# Minibinder variants against a bacterial DUF4864 domain-containing protein

Target sequence: MTCTPLPTTTASTGVKCRSAVALFVALGFTAAPVAMPTDAHAAREAHIEAEQKAASVAHHDLVAIQQVIREQMAAFSADDAQAAFKYATPMVQKRFGNADKFFAMVKTGYAPLYRARMVSFHLAKPDRGNEDAIIQSVIIQGPTGLLVNALYRMVRMDGGEWRIAGCVLRQSEEMAL

Starting binder: MKEEYSFFLSIAEMFGVSEEDIKKLEELAEAGDPKKFFSLFQKALKEKGQSVSKFSLRFFYEDYLQ

Co-folded model of the target and the binder:
């Protein structure tokens, strides 16, 4: 009666070679350079670029660092002391003992970080050649509209995540605008 | 030298503090003399038209504040 409408070739017949869509091979390529090849010039240019790269911070580390800072500031705006506290290094956490003490300190001494309007990321550099400790300069517009410059010390943990080891607020006549 | 001194040395370098003053700061950090270190640090920054909030400094060296 109802066997008719079942094009159910559900019988798993012999395995065929139809399951091969092995196609994704080489997608994570990095860009090809544009440089013209004269051996001596190319070698010197590569050496110079390697030295400049060694003095700079890798892009994926900058992205990770900046996201940590944004997420902690979002936690401050949400009054989520525990969430904000987890972005601090274990040493900072031990210094304050708990998230509520940490957050009270932030509201008292780092007021521009609390409910900031804008965050702008600027120069970042290794802390005296330490690739696992980056100083990130940040311009923060606090809730009153005042601009301040914060210098974050960012430390890479053993698991590869970045955490905030400290923050110093700077004043400059250049920031008076 | 503790990591806190390294951080402040790097800040001084970022703001163009002279190599002479950087070397003095390094010597004070090695000696473990935080009062002289932070006094020179803030003086050297001020000569560059810069300063750092003293309240934010307490975040790092509360144990050194005397």
């Amino acid at each position: 009666m109802t066997c008719t409408p079942l094009p159910t070739t559900t019988a798993s017949t012999g395995v065929k070679c139809r399951s091969a869509v092995a196609l994704f091979v080489a997608l994570g390529f990095t860009a090809a350079p544009v440089a013209m090849p004269t051996d001596a010039h190319a070698a010197r240019e590569a050496h110079i670029e390697a030295e400049q790269k060694a003095a700079s911070v890798a892009h994926h580390d900058l992205v990770a660092i900046q996201q940590v800072i944004r997420e902690q500031m979002a936690a401050f705006s949400a009054d989520d002391a525990q969430a904000a506290f987890k972005y601090a290094t274990p040493m900072v956490q031990k210094r304050f003992g708990n998230a509520d003490k940490f957050f009270a300190m932030v509201k008292t001494g780092y007021a521009p970080l609390y409910r900031a309007r804008m965050v702008s990321f600027h120069l970042a550099k290794p802390d005296r050649g330490n690739e696992d400790a980056i100083i990130q300069s940040v311009i923060i517009q606090g809730p009153t509209g005042l601009l301040v410059n914060a210098l974050y010390r960012m430390v890479r943990m053993d698991g590869g995540e970045w955490r905030i080891a400290g923050c110093v607020l700077r004043q400059s006549e250049e920031m008076a605008l | 030298m503790k990591e806190e001194y390294s951080f402040f040395l790097s800040i001084a370098e970022m703001f163009g503090v002279s190599e002479e003053d950087i070397k003095k700061l390094e010597e004070l950090a090695e000696a473990g003399d935080p009062k002289k270190f932070f006094s020179l640090f803030q003086k050297a920054l001020k000569e560059k038209g810069q300063s750092v909030s003293k309240f934010s400094l307490r975040f790092f060296y509360e144990d050194y504040l005397q």

All structures and binding outcomes described here are computed predictions, not measurements.

## 1. p.Val52Tyr and p.Ser56Ile

Binder Val52, in a strand, and Ser56, in helix 4, both lie against target Val168, and the serine also hydrogen-bonds to the backbone of target Leu169. The replacements are predicted to destabilize the complex, so the starting design remains the parent. Tyr52 extends its contacts to target Leu169 and Arg170, but Ile56 has no hydroxyl to make the hydrogen bond. Binder Ser53 also loses its backbone pairing with Leu169, suggesting that added bulk disturbs this edge of the interface.

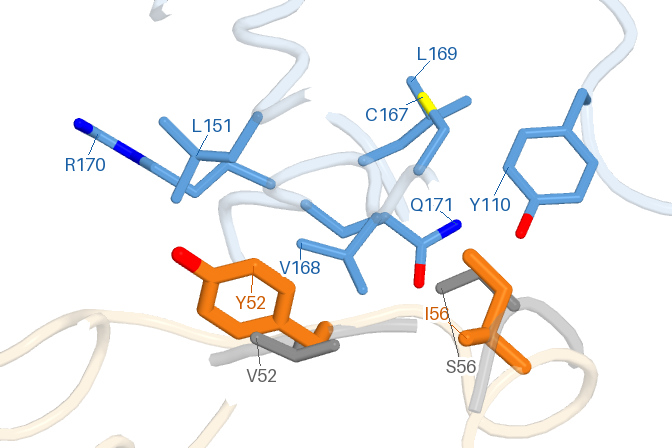
Replacements p.Val52Tyr and p.Ser56Ile near target Val168, Leu169 and Arg170, with old side chains gray, new ones orange and target residues blue. Only one of the repeated predictions is pictured each time, with dashes for its possible hydrogen bonds; a bond that most other predictions lack is treated as absent in the text.

## 2. p.Met1Gln and p.Ser53Phe

Binder Met1 has no lasting target contact, while loop residue Ser53 rests on target Leu169 and pairs with its backbone. Predicted affinity rises, and this variant becomes the parent. Phe53 keeps the pairing and spreads across target Val148, Leu169, Arg170 and Gln171, whereas Gln1 stays unengaged. Added hydrophobic packing is the likely reason, although neither replacement is tested alone.

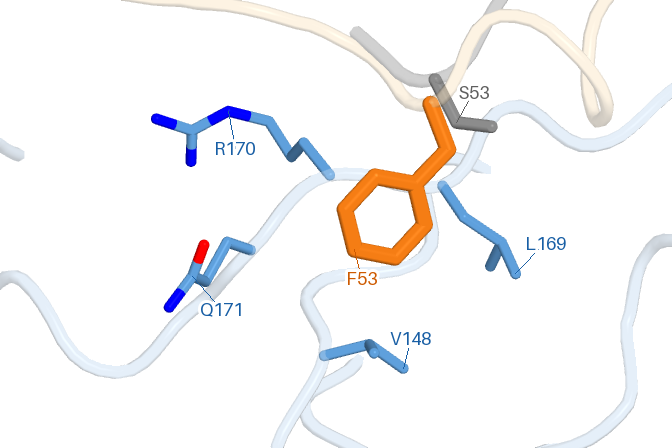
Replacement p.Ser53Phe with target Val148, Leu169, Arg170 and Gln171.

## 3. p.Ser6Lys and p.Ser56Thr

In helix 1, binder Ser6 hydrogen-bonds to target Asp127. Ser56 contacts target Tyr110, Val168 and Leu169, with hydrogen bonds to Tyr110 and the Leu169 backbone. The variant comes out far behind in the prediction and is dropped. Lys6 only grazes target Asp127 and Arg128, while Thr56 keeps the serine's contacts except the bond to Tyr110. Lysine may be too long to replace the short hydrogen bond at position 6, and binder Phe7 and Ile11 also lose some packing.

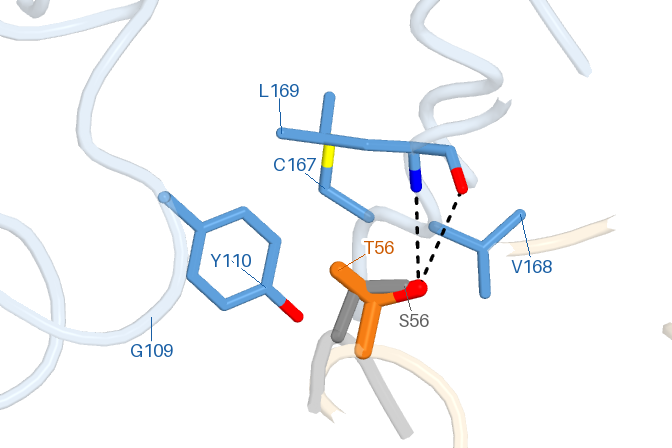
Replacement p.Ser56Thr with target Tyr110, Val168 and Leu169.

## 4. p.Ser10Asp, p.Phe59Val and p.Gln66Met

Binder Ser10, in helix 1, hydrogen-bonds to target Asp127 and the Arg128 backbone. Phe59, in helix 4, occupies a hydrophobic patch that includes target Val92, Phe96, Phe102, Met105 and Tyr110, and terminal Gln66 has no steady partner. The combination is predicted to be strongly deleterious, and the parent is retained. Asp10 forms a salt bridge with Arg128 but sits close to the equally negative Asp127. Neither Val59 nor Met66 holds a target contact. Charge repulsion and the vacated patch could both contribute.

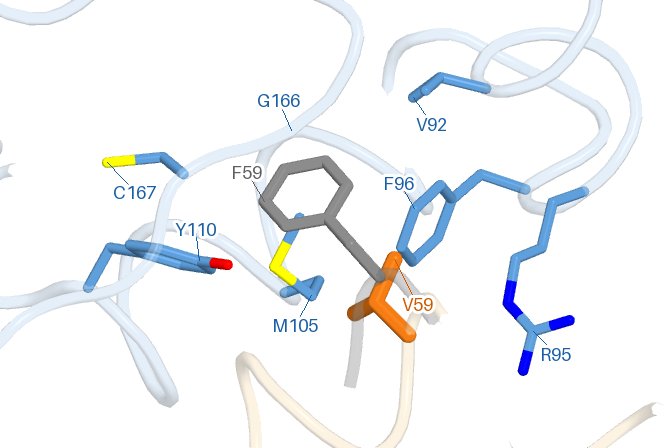
Replacement p.Phe59Val with target Val92, Phe96, Met105 and Tyr110.

## 5. p.Leu9Trp, p.Phe15Asp and p.Ser51Trp

On helix 1, binder Leu9 leans on target Arg128, and Phe15 covers target Leu151 and Arg170. Strand residue Ser51 only brushes Arg170. These replacements are expected to reduce affinity and are not kept. Trp9 still meets Arg128, and Trp51 gains packing and hydrogen bonds with target Gln171. Asp15 forms a salt bridge to Arg170 but leaves Leu151, probably a poor trade for hydrophobic cover. Binder Glu4, Ser10 and Gln50 also lose polar contacts.

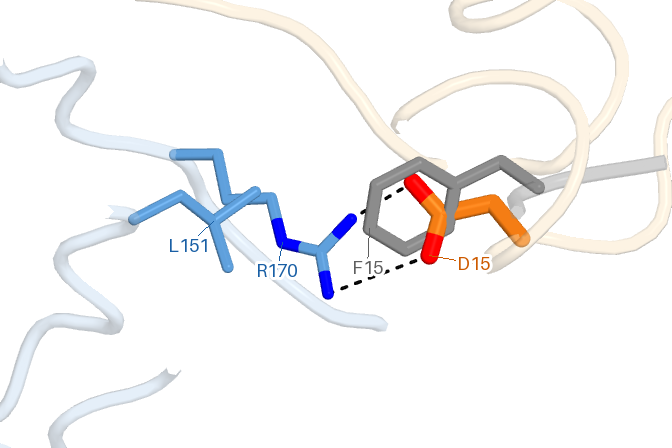
Replacement p.Phe15Asp with target Leu151 and Arg170.

## 6. p.Ser10Asp and p.Ser56Thr

Binder Ser10 hydrogen-bonds to target Asp127 and the Arg128 backbone, and Ser56 to target Tyr110 and the Leu169 backbone. Predicted affinity falls sharply, leaving the parent unchanged. Thr56 again gives up only the Tyr110 bond. Asp10 bridges to Arg128 but crowds the negative charge of Asp127, and binder Phe7 loses its backbone bond to that aspartate. Repulsion is a plausible cause, though the threonine's share cannot be separated.

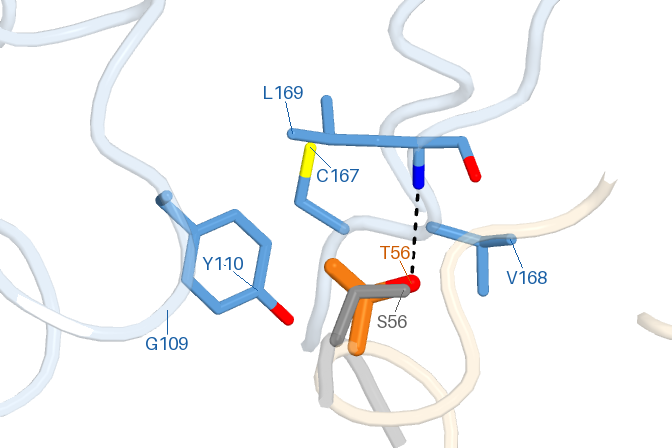
Replacement p.Ser56Thr with target Gly109, Tyr110, Val168 and Leu169.

## 7. p.Ile11Val and p.Phe59Val

Binder Ile11, in helix 1, sits against target Leu151 and Val168, and Phe59 fills the patch around target Phe96. The pair is predicted to destabilize the complex and is discarded. Val11 reaches only Leu151, and the packing of Val59 narrows to target Phe96 and Tyr110. Binder Phe7 and Val52 lose contacts too, so shrinking both side chains in this parent probably leaves the interface underpacked.

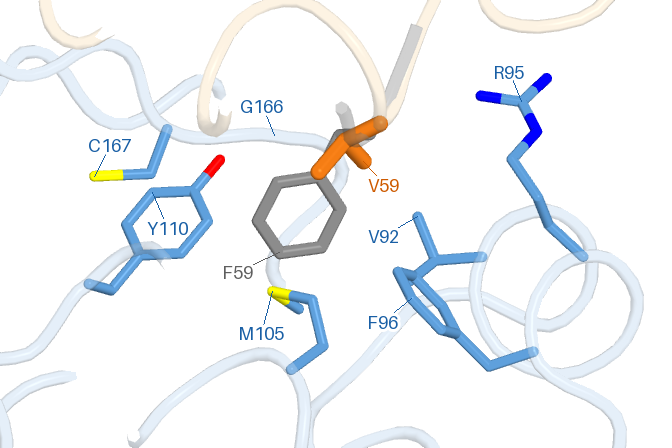
Replacement p.Phe59Val with target Phe96, Met105 and Tyr110.

## 8. p.Glu4His, p.Ser56Thr and p.Asp63Leu

Binder Glu4, in helix 1, forms a salt bridge with target Arg95. In helix 4, Ser56 lies against target Tyr110, Val168 and Leu169, and Asp63 has no lasting contact. This variant comes out ahead in the prediction and becomes the parent. His4 gives up the salt bridge and just skims target Met91, while Thr56 keeps its hydrogen bond to the Leu169 backbone. Leu63 now nestles against Met91 and Arg95, a plausible but unisolated source of the gain. Threonine at position 56 is evidently compatible with improvement, which shifts suspicion toward its partners in variants 3 and 6.

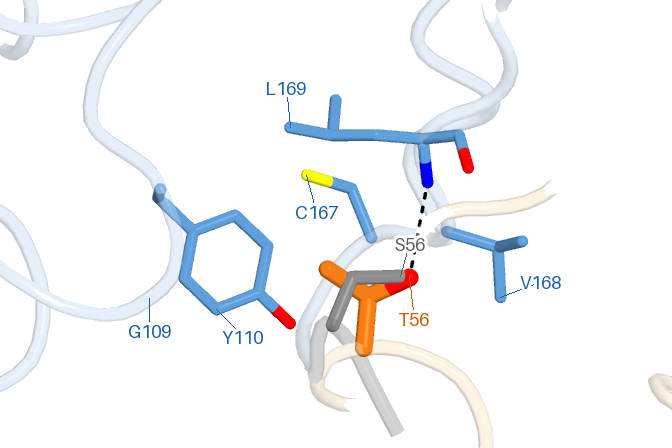
Replacement p.Ser56Thr with target Tyr110, Cys167, Val168 and Leu169.

## 9. p.Glu13Arg, p.Glu26Tyr and p.Gln50Trp

Binder Glu13 and Glu26, in helices 1 and 2, each form a salt bridge with target Arg128. Strand residue Gln50 hydrogen-bonds to target Arg170. The replacements are predicted to destabilize the complex severely, and the parent stands. The binder cannot be placed reliably, so its new contacts are unknown. Removing both acidic partners of Arg128 while adding a positive charge is a likely cause, but the bulky Trp50 may also matter.

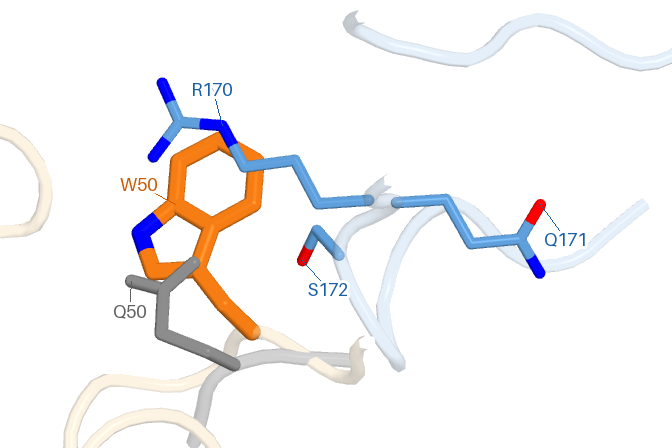
Replacement p.Gln50Trp with target Arg170, Gln171 and Ser172.

## 10. p.Ser10Asn

Binder Ser10 hydrogen-bonds to target Asp127. Its replacement is predicted to be neutral, and serine is retained. Asn10 preserves that bond, adds one to target Lys125 and touches target Ile135, with no evident net benefit. Asparagine is about the size of aspartate but uncharged, which suggests that charge rather than size is the difficulty with Asp10.

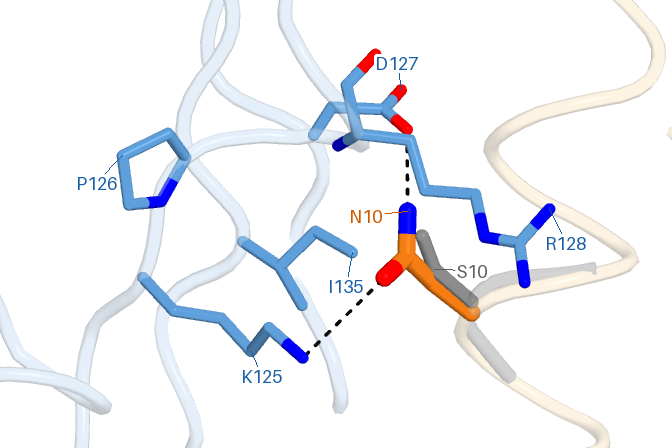
Replacement p.Ser10Asn with target Lys125, Asp127 and Ile135.

## 11. p.Phe7Met, p.Ile11Tyr and p.Phe53Leu

On helix 1, binder Phe7 contacts target Ile135, Arg153 and Val168, and Ile11 contacts target Leu151. Phe53 spans target Pro112, Val148, Leu169 and Arg170. Predicted affinity is essentially unchanged, so the parent stays. Met7 keeps only Arg153, but Tyr11 takes over Ile135 and Val168 and hydrogen-bonds to the backbone at Leu151 and Arg153. Leu53 retains Leu169 and Arg170. The larger residue at position 11 may compensate for the packing lost elsewhere.

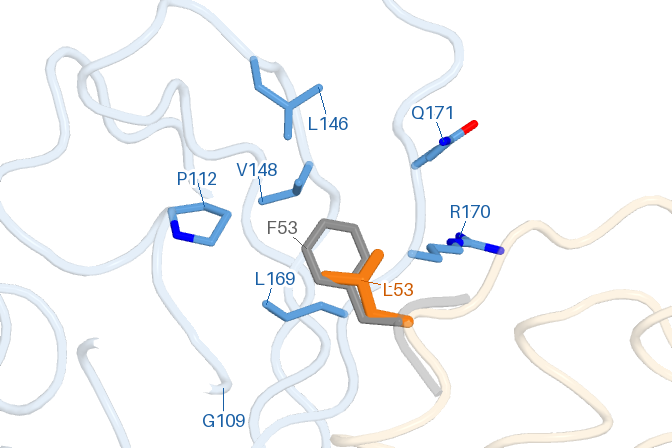
Replacement p.Phe53Leu with target Pro112, Val148, Leu169 and Arg170.

## 12. p.Val52Trp, p.Phe53Leu and p.Phe55Val

Binder Val52 lightly touches target Val168, Leu169 and Arg170, and Phe53 reaches from the latter two to target Pro112 and Val148. Phe55, in helix 4, covers target Met105, Gly109 and Tyr110. The variant comes out level in the prediction and is not adopted. Trp52 settles onto target Leu151 and residues 168 to 170, while Leu53 loses Pro112 and Val148 and Val55 keeps only Gly109. Gains and losses appear to cancel. Position 52 can therefore accommodate a large ring, making the loss of the hydroxyl at position 56 the likelier problem in variant 1.

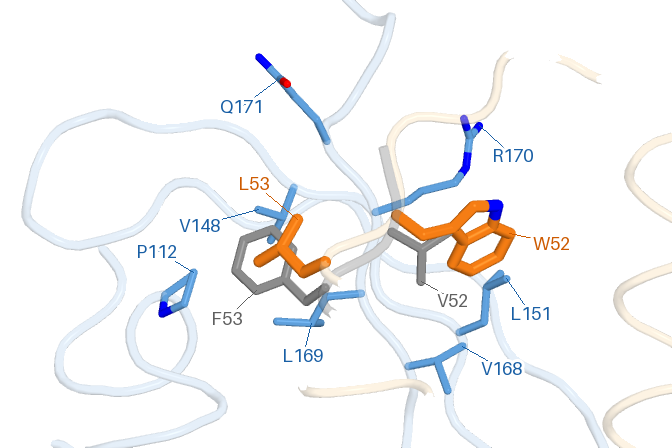
Replacements p.Val52Trp and p.Phe53Leu with target Val148, Leu151, Val168, Leu169 and Arg170.

## 13. p.Leu9Val and p.Glu13Lys

Binder Leu9 and Glu13 both engage target Arg128, through packing and a salt bridge, respectively. The replacements are predicted to be deleterious and are set aside. Neither new residue maintains a target contact. Valine is probably too short to reach the arginine, and lysine carries the same charge as it, echoing the reversal in variant 9.

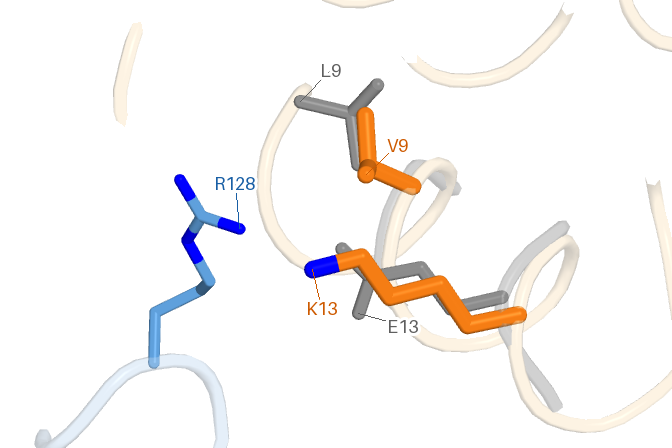
Replacements p.Leu9Val and p.Glu13Lys with target Arg128.

## 14. p.His4Phe and p.Glu62Gln

Binder His4 has marginal contact with target Met91, as does Glu62, in helix 4, with target Arg95. Predicted affinity falls, and the parent is kept. Phe4 finds no steady partner, while Gln62 hydrogen-bonds to Arg95 through its backbone. Losing a negative charge near the arginine may matter, but the scattered contact changes offer no clear explanation.

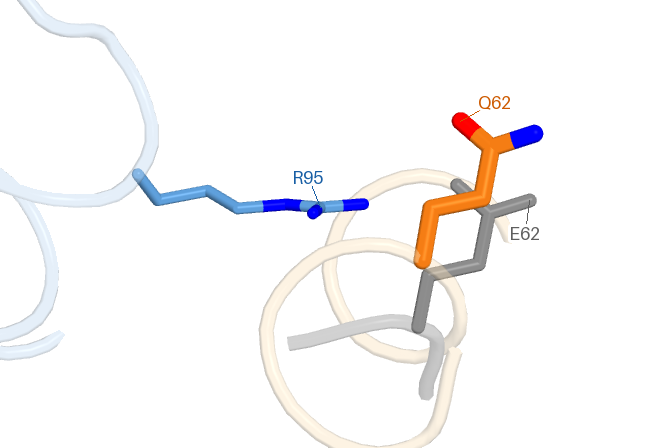
Replacement p.Glu62Gln with target Arg95.

## 15. p.Phe59Val

In the current parent, binder Phe59 rests on target Arg95 and Phe96, a smaller footprint than it had before variant 8. The replacement is expected to enhance affinity, and this variant becomes the parent. Val59 only grazes target Phe96, Met105 and Tyr110, but binder Phe7 regains target Leu151 and Tyr152, and Phe8 regains target Val168. With Leu63 now present, a smaller residue may let the binder seat better. Variants 4 and 7 carry the same valine with other replacements and an earlier parent, so the benefit may depend on context.

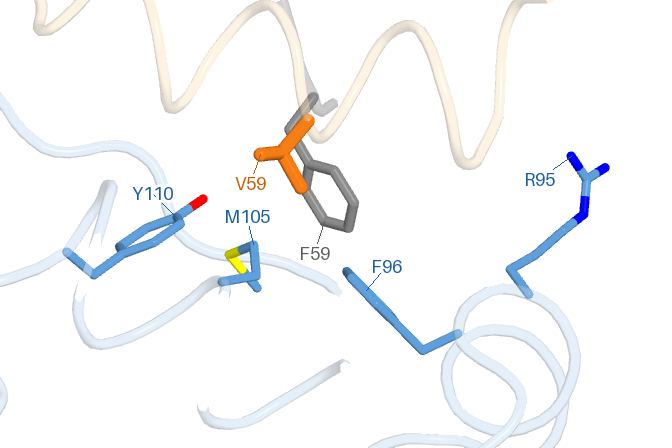
Replacement p.Phe59Val with target Arg95, Phe96, Met105 and Tyr110.

## 16. p.Ser10Asp, p.Leu45Thr and p.Gln66Met

Binder Ser10 hydrogen-bonds to target Asp127 and the Arg128 backbone. Neither Leu45, in helix 3, nor Gln66 has a steady target contact. The variant comes out behind in the prediction and is dropped. Thr45 and Met66 remain unengaged. Asp10 forms salt bridges with target Lys125 and Arg128 but again lies beside Asp127, and binder Phe7 loses its backbone bond to Asp127 and some packing. Every variant containing Asp10 falls behind, consistent with repulsion outweighing the added salt bridges.

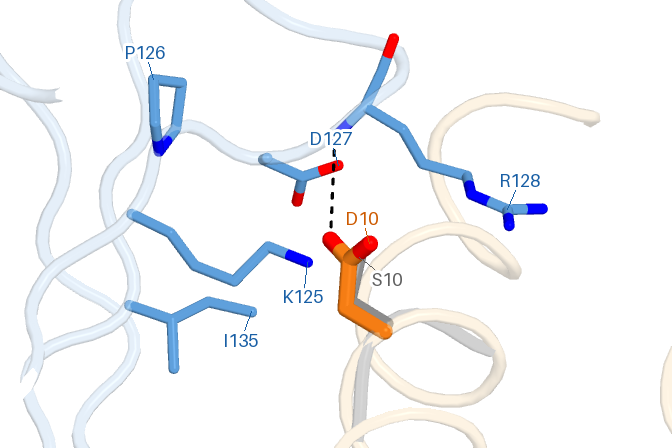
Replacement p.Ser10Asp with target Lys125, Asp127 and Arg128.

## What the predictions favor for this target

Variant 15 is the best design overall, with a confidently modelled interface and a predicted affinity far above that of the starting binder. It carries p.Met1Gln, p.Glu4His, p.Ser53Phe, p.Ser56Thr, p.Phe59Val and p.Asp63Leu.

Final binder: QKEHYSFFLSIAEMFGVSEEDIKKLEELAEAGDPKKFFSLFQKALKEKGQSVFKFTLRVFYELYLQ

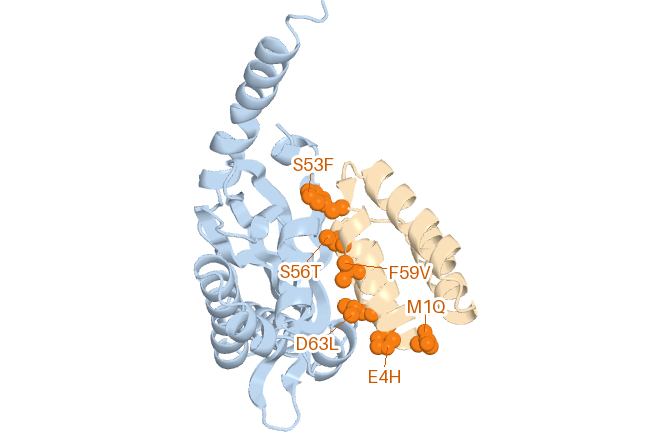
The final complex, with the target pale blue, the binder pale orange and side chains that differ from the start as orange spheres.

The predictions favor hydrophobic side chains at binder positions 7, 8, 11, 14 and 15, covering target Ile135, Leu151 and Val168. Bulk can apparently be redistributed between positions 7 and 11. Around target Asp127 and Arg128, they favor small, uncharged hydrogen-bonding residues at binder positions 6 and 10, leucine at 9 and glutamates at 13 and 26.

Along target Leu169 to Gln171, the favored binder pairs its backbone through positions 51 and 53, with a hydrophobic side chain at 53 and a hydroxyl at 56. Near target Arg95 and Phe96, the best prediction combines binder Leu63 with the small Val59.

The predictions argue against aspartate at binder position 10 and a positive charge at 13. Less firmly, since each is tried only once and in combination, they also disfavor lysine at 6, aspartate at 15 and a side chain without a hydroxyl at 56.